Designing an antibody Fv against an H-type small acid-soluble spore protein

The target is the H-type small acid-soluble spore protein from Sporomusaceae: MQQNRAAEIISSSFNFEVTWHGKPVWIESVNKVQNRAEIVILGSQDKCDVPIEELEETGNFESMVD

The starting heavy (HC) and light (LC) chains, each numbered sequentially, are: VH: EVQLVESGGGLVQPGGSLRLSCAASGFTLSSKTIHWVRQAPGKGLEWVASIWARYGIISYADSVKGRFTISADTSKNTAYLQMNSLRAEDTAVYYCARNSFGPRIGGKPPFHLSYWGQGTLVTVSS VL: DIQMTQSPSSLSASVGDRVTITCRASQSIGYNLAWYQQKPGKAPKLLIYSADTLQSGVPSRFSGSRSGTDFTLTISSLQPEDFATYYCQQGDSPALTLTFGQGTKVEIK

Predicted structure:
Amino acid sequence: MQQNRAAEIISSSFNFEVTWHGKPVWIESVNKVQNRAEIVILGSQDKCDVPIEELEETGNFESMVD
Amino acid sequence: EVQLVESGGGLVQPGGSLRLSCAASGFTLSSKTIHWVRQAPGKGLEWVASIWARYGIISYADSVKGRFTISADTSKNTAYLQMNSLRAEDTAVYYCARNSFGPRIGGKPPFHLSYWGQGTLVTVSS
Amino acid sequence: DIQMTQSPSSLSASVGDRVTITCRASQSIGYNLAWYQQKPGKAPKLLIYSADTLQSGVPSRFSGSRSGTDFTLTISSLQPEDFATYYCQQGDSPALTLTFGQGTKVEIK
């Protein structure tokens, strides 16, 4: 994932589905200087600091407006 | 059209077993989190178990751990609740429901149940 | 575990009344709270998510608010179709678990 896209996702009114190494995650914050993100792994609740390029979108999303 | 249809409820003796089904249509079941929520007669709502089948994520309420097993069959687009060692306090209408995530506000997104089935009655009685 | 304490357990009101139902979380949950309406023999219906956001198709007489760990559902002018039981719900999105309040039954006076 590109760092501009990661920043766009965390500020979006859409809930874009994101994975890290095949695990669903929540992006907590983006560090554009270091090209890293803080994530929470759903289910286990493990917190990680990972390279943004390792984050992937699945193409699934939910609109916050119906 | 998103639909969830529960089945498999009935009368069972204490210590018995029952398997509930939640058939999904209008979406791919494994792509969403599916929840079982029960309601004893005249009582409130109680969360029982959750599954996100695509990622193999499962959670149980303490009241059912070790007795209930949630699962899914993706080829049938169906979730299941296997209930073993049933007790009188397990008597309830059992609903299945699908999550939605709300907008991000100060951290993790809020989490709510936007789609519900009609419920299936389980009665545990001698 | 997070407990949700809902009050009152029941209330009686007349059509046109302003109705207020409160839910208190045992610890900070931010805006992670939903409100549901349930009529006898029916599944719950989502009214409000994210503490204060109206679900599509829900009448504007329903509103939600938050003050710290106290959450309020308000019906500004009660209608005949609003006599029901109301539940608050907290969801833990990382763990994918849920906690409901005990419910509030709104009855006709």

Everything said here about structure and binding comes from computational prediction, not measurement.

Q: How does a candidate with HC Lys32Glu and LC Pro94Asn fare against the starting design, the first parent sequence?

A: It is predicted to fare worse. HC Lys32 forms a salt bridge with target Glu62, whereas glutamate puts two negative charges together, a likely penalty. LC Asn94 keeps the backbone hydrogen bond to target Gly43 but loses proline's contact with Val40.

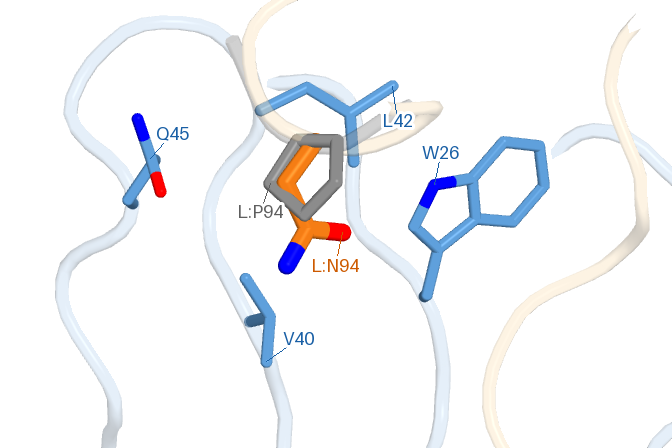
LC Pro94Asn near target Val40 and Gln45, with the old side chain gray, the new one orange and target residues blue. These views use one predicted model apiece and draw its polar contacts as dashes; the discussion ignores those that don't recur across predictions.

Q: Do HC Arg104Met and Pro109Val weaken or strengthen binding?

A: They weaken predicted binding sharply. In the parent, HC Arg104 lies against target Ile10 and Trp26 and hydrogen-bonds to the Ile27 backbone, while HC Pro109 also rests on Trp26. Methionine cannot donate that side-chain bond, but the candidate's placement is too uncertain to interpret.

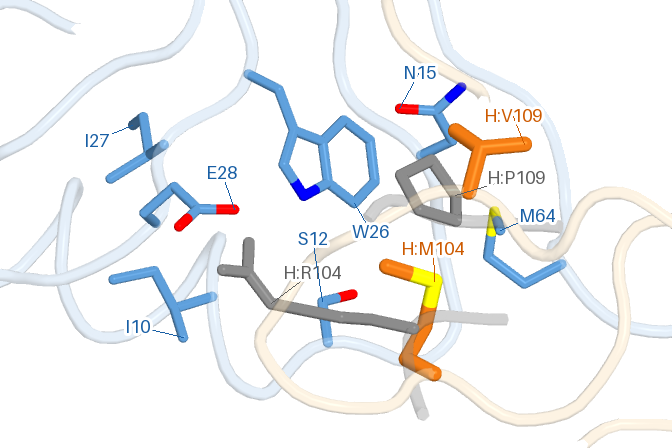
HC Arg104Met and Pro109Val with target Ile10, Trp26 and Ile27.

Q: Assume HC Thr33Ile, LC Pro94Ala and LC Ala95Leu are introduced. Is binding predicted to drop?

A: No, it is predicted to rise greatly, and this becomes the parent sequence. LC Leu95 reaches target Ser44 as well as Gln45, while LC Ala94 keeps Val40 and the Gly43 backbone bond. HC Trp52 and Phe101 gain contact with target Trp26. HC residue 33 makes no lasting contact either way, and no single swap can be credited.

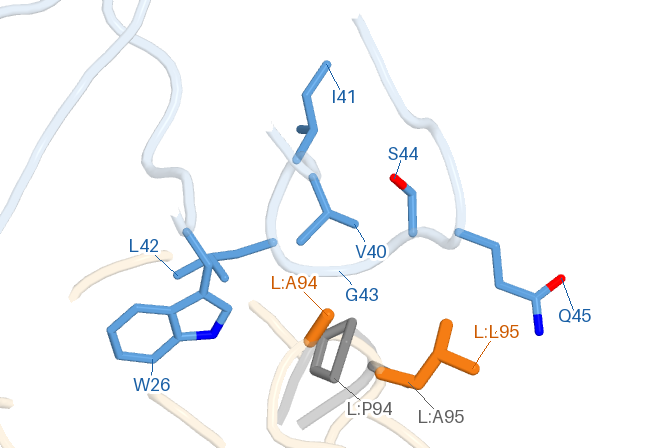
LC Pro94Ala and Ala95Leu beside target Val40, Gly43, Ser44 and Gln45.

Q: How do HC Arg104Trp and Ser114Arg compare with the parent sequence?

A: They fare much worse in the model. The binder shifts, and HC Trp104 lies along target Asn15, Phe16 and Glu17, abandoning arginine's site. HC Arg114 loses serine's hydrogen bond to target Asp66, despite offering an opposite charge.

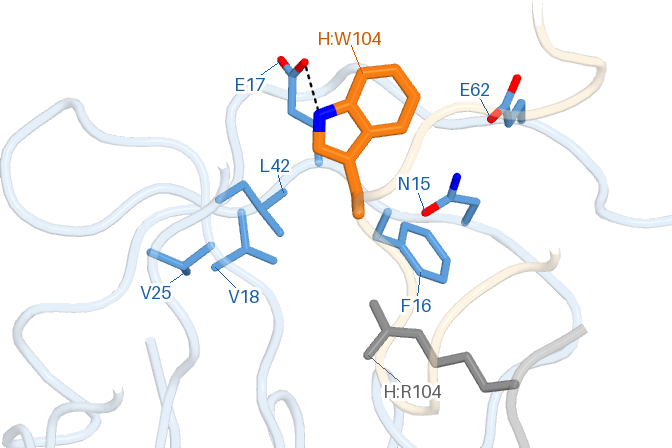
HC Arg104Trp by target Asn15, Phe16 and Glu17, with the old binder laid onto the new pose.

Q: Is binding weaker or stronger with HC Gly106Asp and LC Leu95Pro?

A: Much weaker, by prediction. HC Gly106 grazes target Glu28, which may repel the aspartate that replaces it. LC Pro95 keeps target Gln45 but loses Ser44, and its ring may constrain the loop.

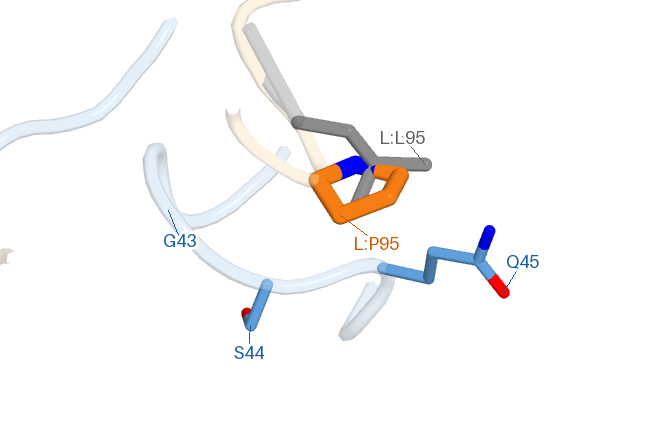
LC Leu95Pro beside target Gly43, Ser44 and Gln45.

Q: Suppose HC Phe101Met and Arg104Ile are made. Is binding expected to fall?

A: Yes, steeply. The binder shifts, and HC Met101 trades target Trp26 and Met64 for Asn15. HC Ile104 still meets target Trp26 but loses Ile10 and the Ile27 hydrogen bond, suggesting that hydrophobic contact alone is insufficient here.

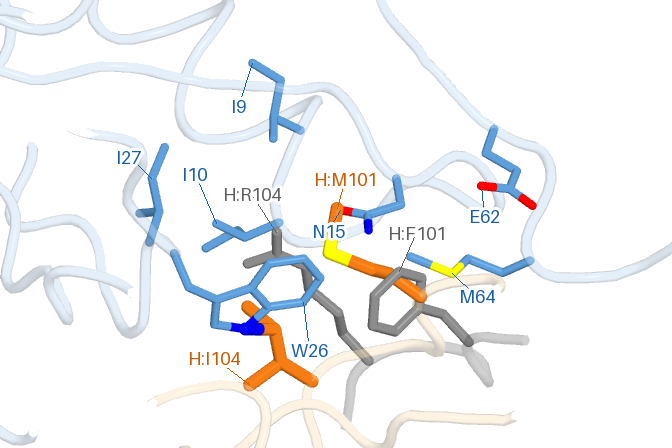
HC Arg104Ile and Phe101Met with target Ile10, Asn15, Trp26 and Met64.

Q: How does the candidate with HC Ile57Gln and Pro103Ile fare?

A: Worse, as modelled. HC Gln57 keeps target Leu42 and turns contact with Gly43 into a hydrogen bond to its backbone, which may not repay burying a polar group. HC residue 103 only brushes target Met64 before and after, and LC Ala94 loses target Val40.

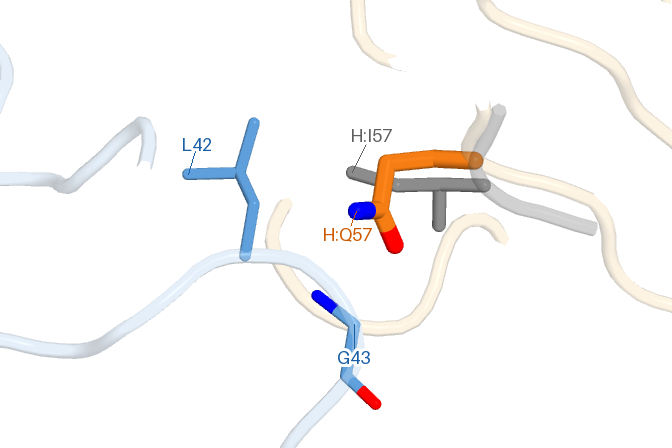
HC Ile57Gln beside target Leu42 and Gly43.

Q: Do HC Phe101Lys and Arg104Lys weaken or strengthen binding?

A: They weaken it greatly in the prediction. HC Lys101 keeps target Met64 but loses Trp26. HC Lys104 leaves target Ile10, Trp26 and Ile27 to bond with the Ile9 and Phe14 backbones. Removing two contacts from that tryptophan may be costly.

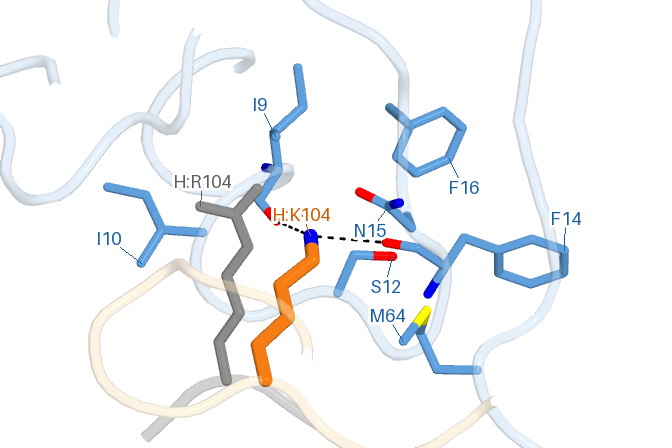
HC Arg104Lys near target Ile9, Phe14 and Asn15.

Q: With HC Tyr55Ser and LC Ser93Thr, is binding predicted to drop?

A: Yes, it is. HC Tyr55 hydrogen-bonds to target Glu17 and covers Pro24 and Leu42, whereas little serine reaches only Pro24. LC Thr93 preserves serine's contacts with target Trp26, so the missing ring is the likelier cause.

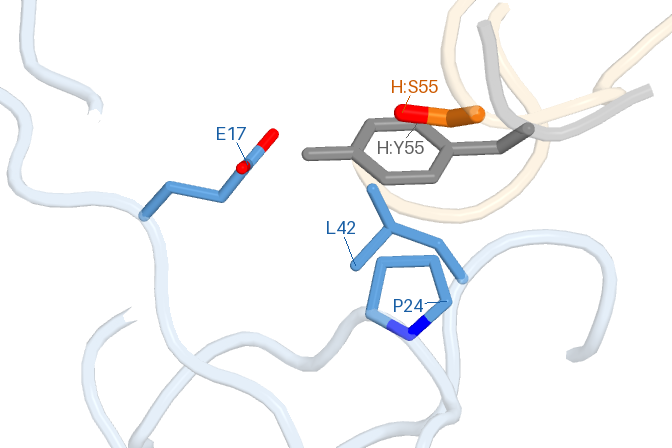
HC Tyr55Ser with target Glu17, Pro24 and Leu42.

Q: How do HC Arg54Met, Arg104Lys and Gly106Tyr fare together?

A: About equally with the parent, by prediction. HC Met54 forfeits the salt bridge to target Glu17, and HC Tyr106 finds no stable partner. HC Lys104 bonds to the target backbone at Ile9, Ser12 and Ser13. Lysine can thus be tolerated here, which casts suspicion on HC Phe101Lys in the earlier pairing.

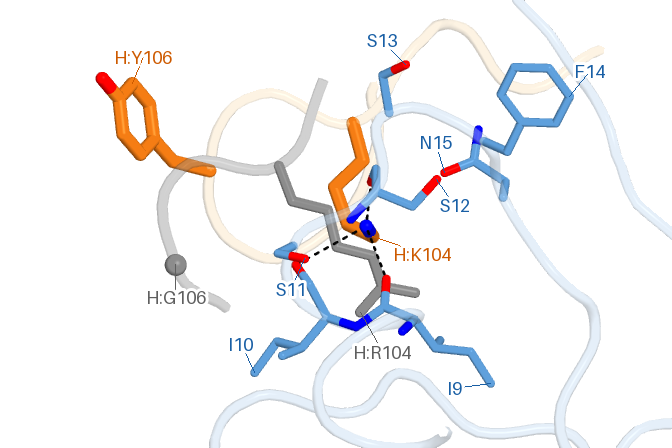
HC Arg104Lys and Gly106Tyr with target Ile9, Ser12 and Ser13.

Q: Do HC Tyr55Trp and LC Ala94Gly weaken or strengthen binding?

A: Neither; predicted binding is steady. HC Trp55 retains target Pro24 and the Glu17 hydrogen bond, exchanging Leu42 for Thr19, so another aromatic hydrogen-bond donor seems to serve. LC Gly94 loses target Val40 but keeps the Gly43 bond, which needs no side chain.

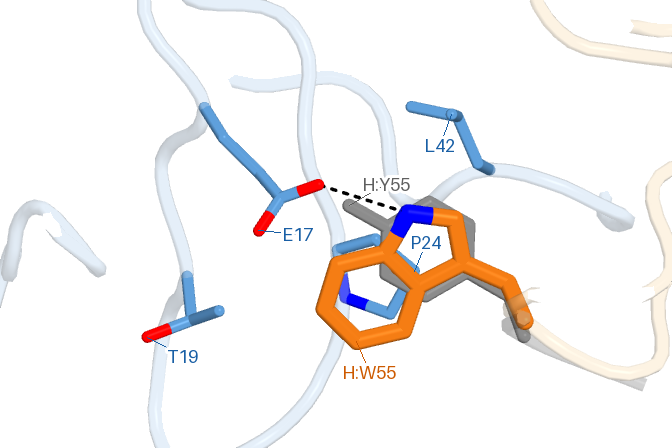
HC Tyr55Trp with target Glu17, Thr19, Pro24 and Leu42.

Q: Assume HC Arg54Lys and LC Gln55Lys are introduced. Is binding predicted to drop?

A: No, it is predicted to rise, and both swaps enter the parent sequence. HC Lys54 preserves the salt bridge to target Glu17. LC Lys55 comes just within reach of target Asp66, where glutamine had no regular contact. Its charge may suit this acidic chain end, although HC Arg98 loses its salt bridge there.

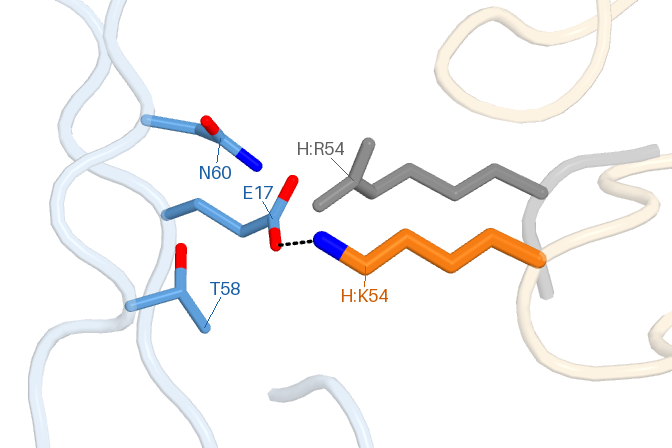
HC Arg54Lys near target Glu17, Thr58 and Asn60.

Q: How does the candidate with HC Lys54Arg and Ser114Ala fare?

A: It is predicted to fare worse. The restored arginine still pairs with target Glu17. HC Ala114 loses serine's light contact with target Asp66, and LC Tyr49 and Ser56 also release that residue. A looser hold there is a plausible cause, though the reversion may contribute.

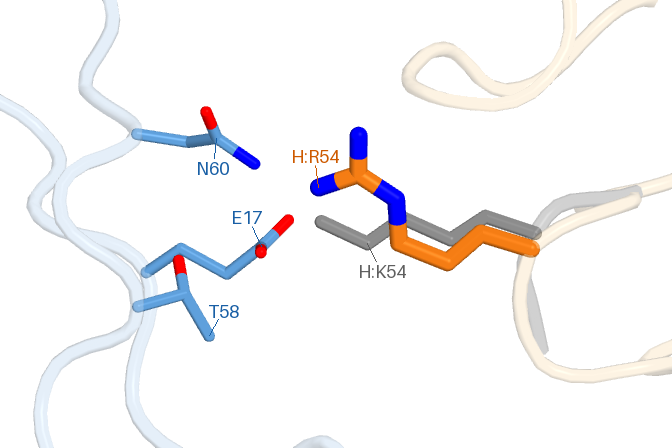
HC Lys54Arg near target Glu17, Thr58 and Asn60.

Q: Is binding weaker or stronger with HC Asn99Gln and Pro110Gln?

A: Stronger, as computed, making this the parent sequence. Neither position touches the target consistently before or after. HC Phe101 gains target Asn15, and HC Arg104 gains a bond to the target Ile9 backbone, while other contacts lapse. The swaps may act indirectly by reshaping CDR-H3, the third heavy-chain binding loop.

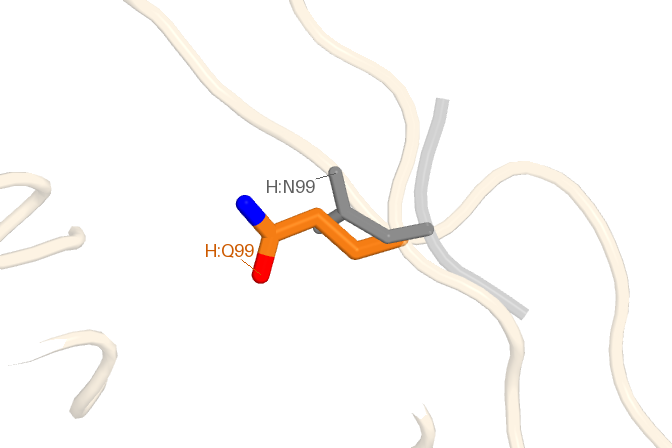
HC Asn99Gln, with no target residue close enough to be drawn.

Q: Suppose HC Tyr55Leu and Ser114Asn are made. Is binding expected to fall?

A: Yes, by a large margin. HC Leu55 keeps target Pro24 but loses Thr19 and Glu17, hydrogen bond included. HC Asn114 still bonds to target Asp66, so suspicion again falls on removing the aromatic donor.

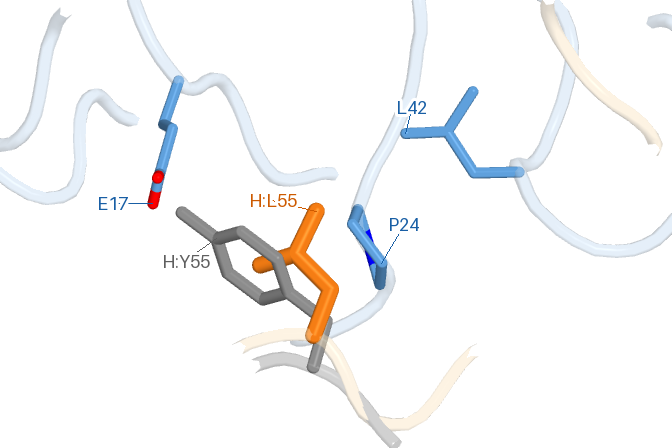
HC Tyr55Leu with target Glu17, Pro24 and Leu42, the old binder laid onto the new pose.

Q: How do HC Pro109Thr and LC Leu95Ile compare with the parent sequence?

A: They are predicted to fare about equally. HC Thr109 rests on target Trp26 as proline does, and LC Ile95 keeps target Ser44 and Gln45. Similar bulk appears sufficient at both positions.

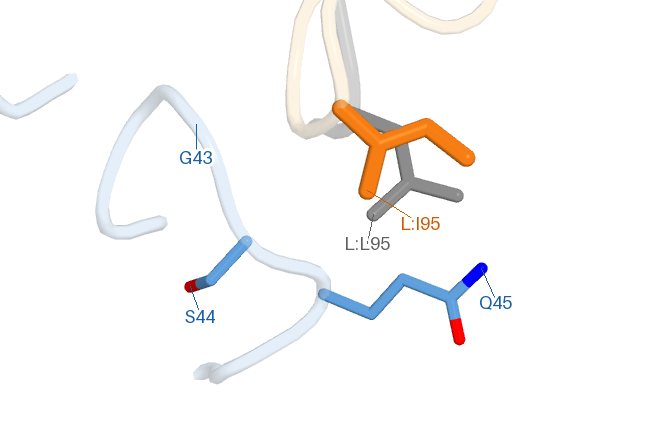
LC Leu95Ile beside target Gly43, Ser44 and Gln45.

Q: Do LC Ala94Pro and Leu95Ala weaken or strengthen binding?

A: Neither; the prediction stays level. LC Pro94 keeps the target Gly43 bond and trades the Ser44 bond for contact with Val40, Leu42 and Gln45, while LC Ala95 retains only Gln45. Both are starting residues, so the earlier large gain may owe something to HC Thr33Ile, though the parent has changed since and that swap is never tested alone.

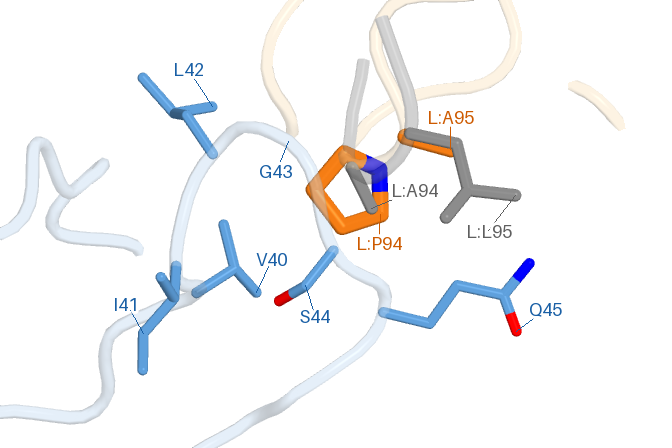
LC Ala94Pro and Leu95Ala along target Val40 to Gln45.

The best design overall carries HC Thr33Ile, Arg54Lys, Asn99Gln and Pro110Gln with LC Gln55Lys, Pro94Ala and Ala95Leu. It is predicted to bind far better than the start, through a confidently modelled interface.

Its sequence is: VH: EVQLVESGGGLVQPGGSLRLSCAASGFTLSSKIIHWVRQAPGKGLEWVASIWAKYGIISYADSVKGRFTISADTSKNTAYLQMNSLRAEDTAVYYCARQSFGPRIGGKPQFHLSYWGQGTLVTVSS VL: DIQMTQSPSSLSASVGDRVTITCRASQSIGYNLAWYQQKPGKAPKLLIYSADTLKSGVPSRFSGSRSGTDFTLTISSLQPEDFATYYCQQGDSALLTLTFGQGTKVEIK

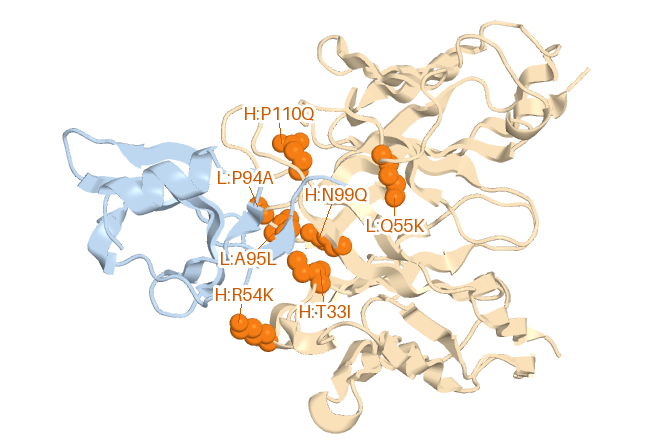
The final complex, target pale blue and binder pale orange, with side chains that differ from the start as orange spheres.

Because every candidate combines swaps, preferences at single positions are inferences. The predictions favor surrounding target Trp26 with an aromatic HC Phe101, a compact proline or threonine at HC 109, and HC Arg104, which also bonds to the target backbone. Lysine is tolerated at HC 104 in one combination. Around target Glu17 and Pro24, they favor tyrosine or tryptophan at HC 55, with hydrophobic HC Trp52 and Ile57 alongside.

They also favor answering the target's acids: HC Lys32 for Glu62, HC Lys54 for Glu17, HC Lys108 for Glu28, and HC Ser114 with LC Tyr49, Lys55 and Ser56 around Asp66. LC 94 supplies a backbone bond to target Gly43 and accepts alanine, glycine or proline, while LC 95 accepts leucine, isoleucine or alanine.

The changes to avoid, judging by the predictions, are acids at HC 32 or 106, uncharged replacements at HC 104, loss of the ring at HC 55 or 101, and proline at LC 95.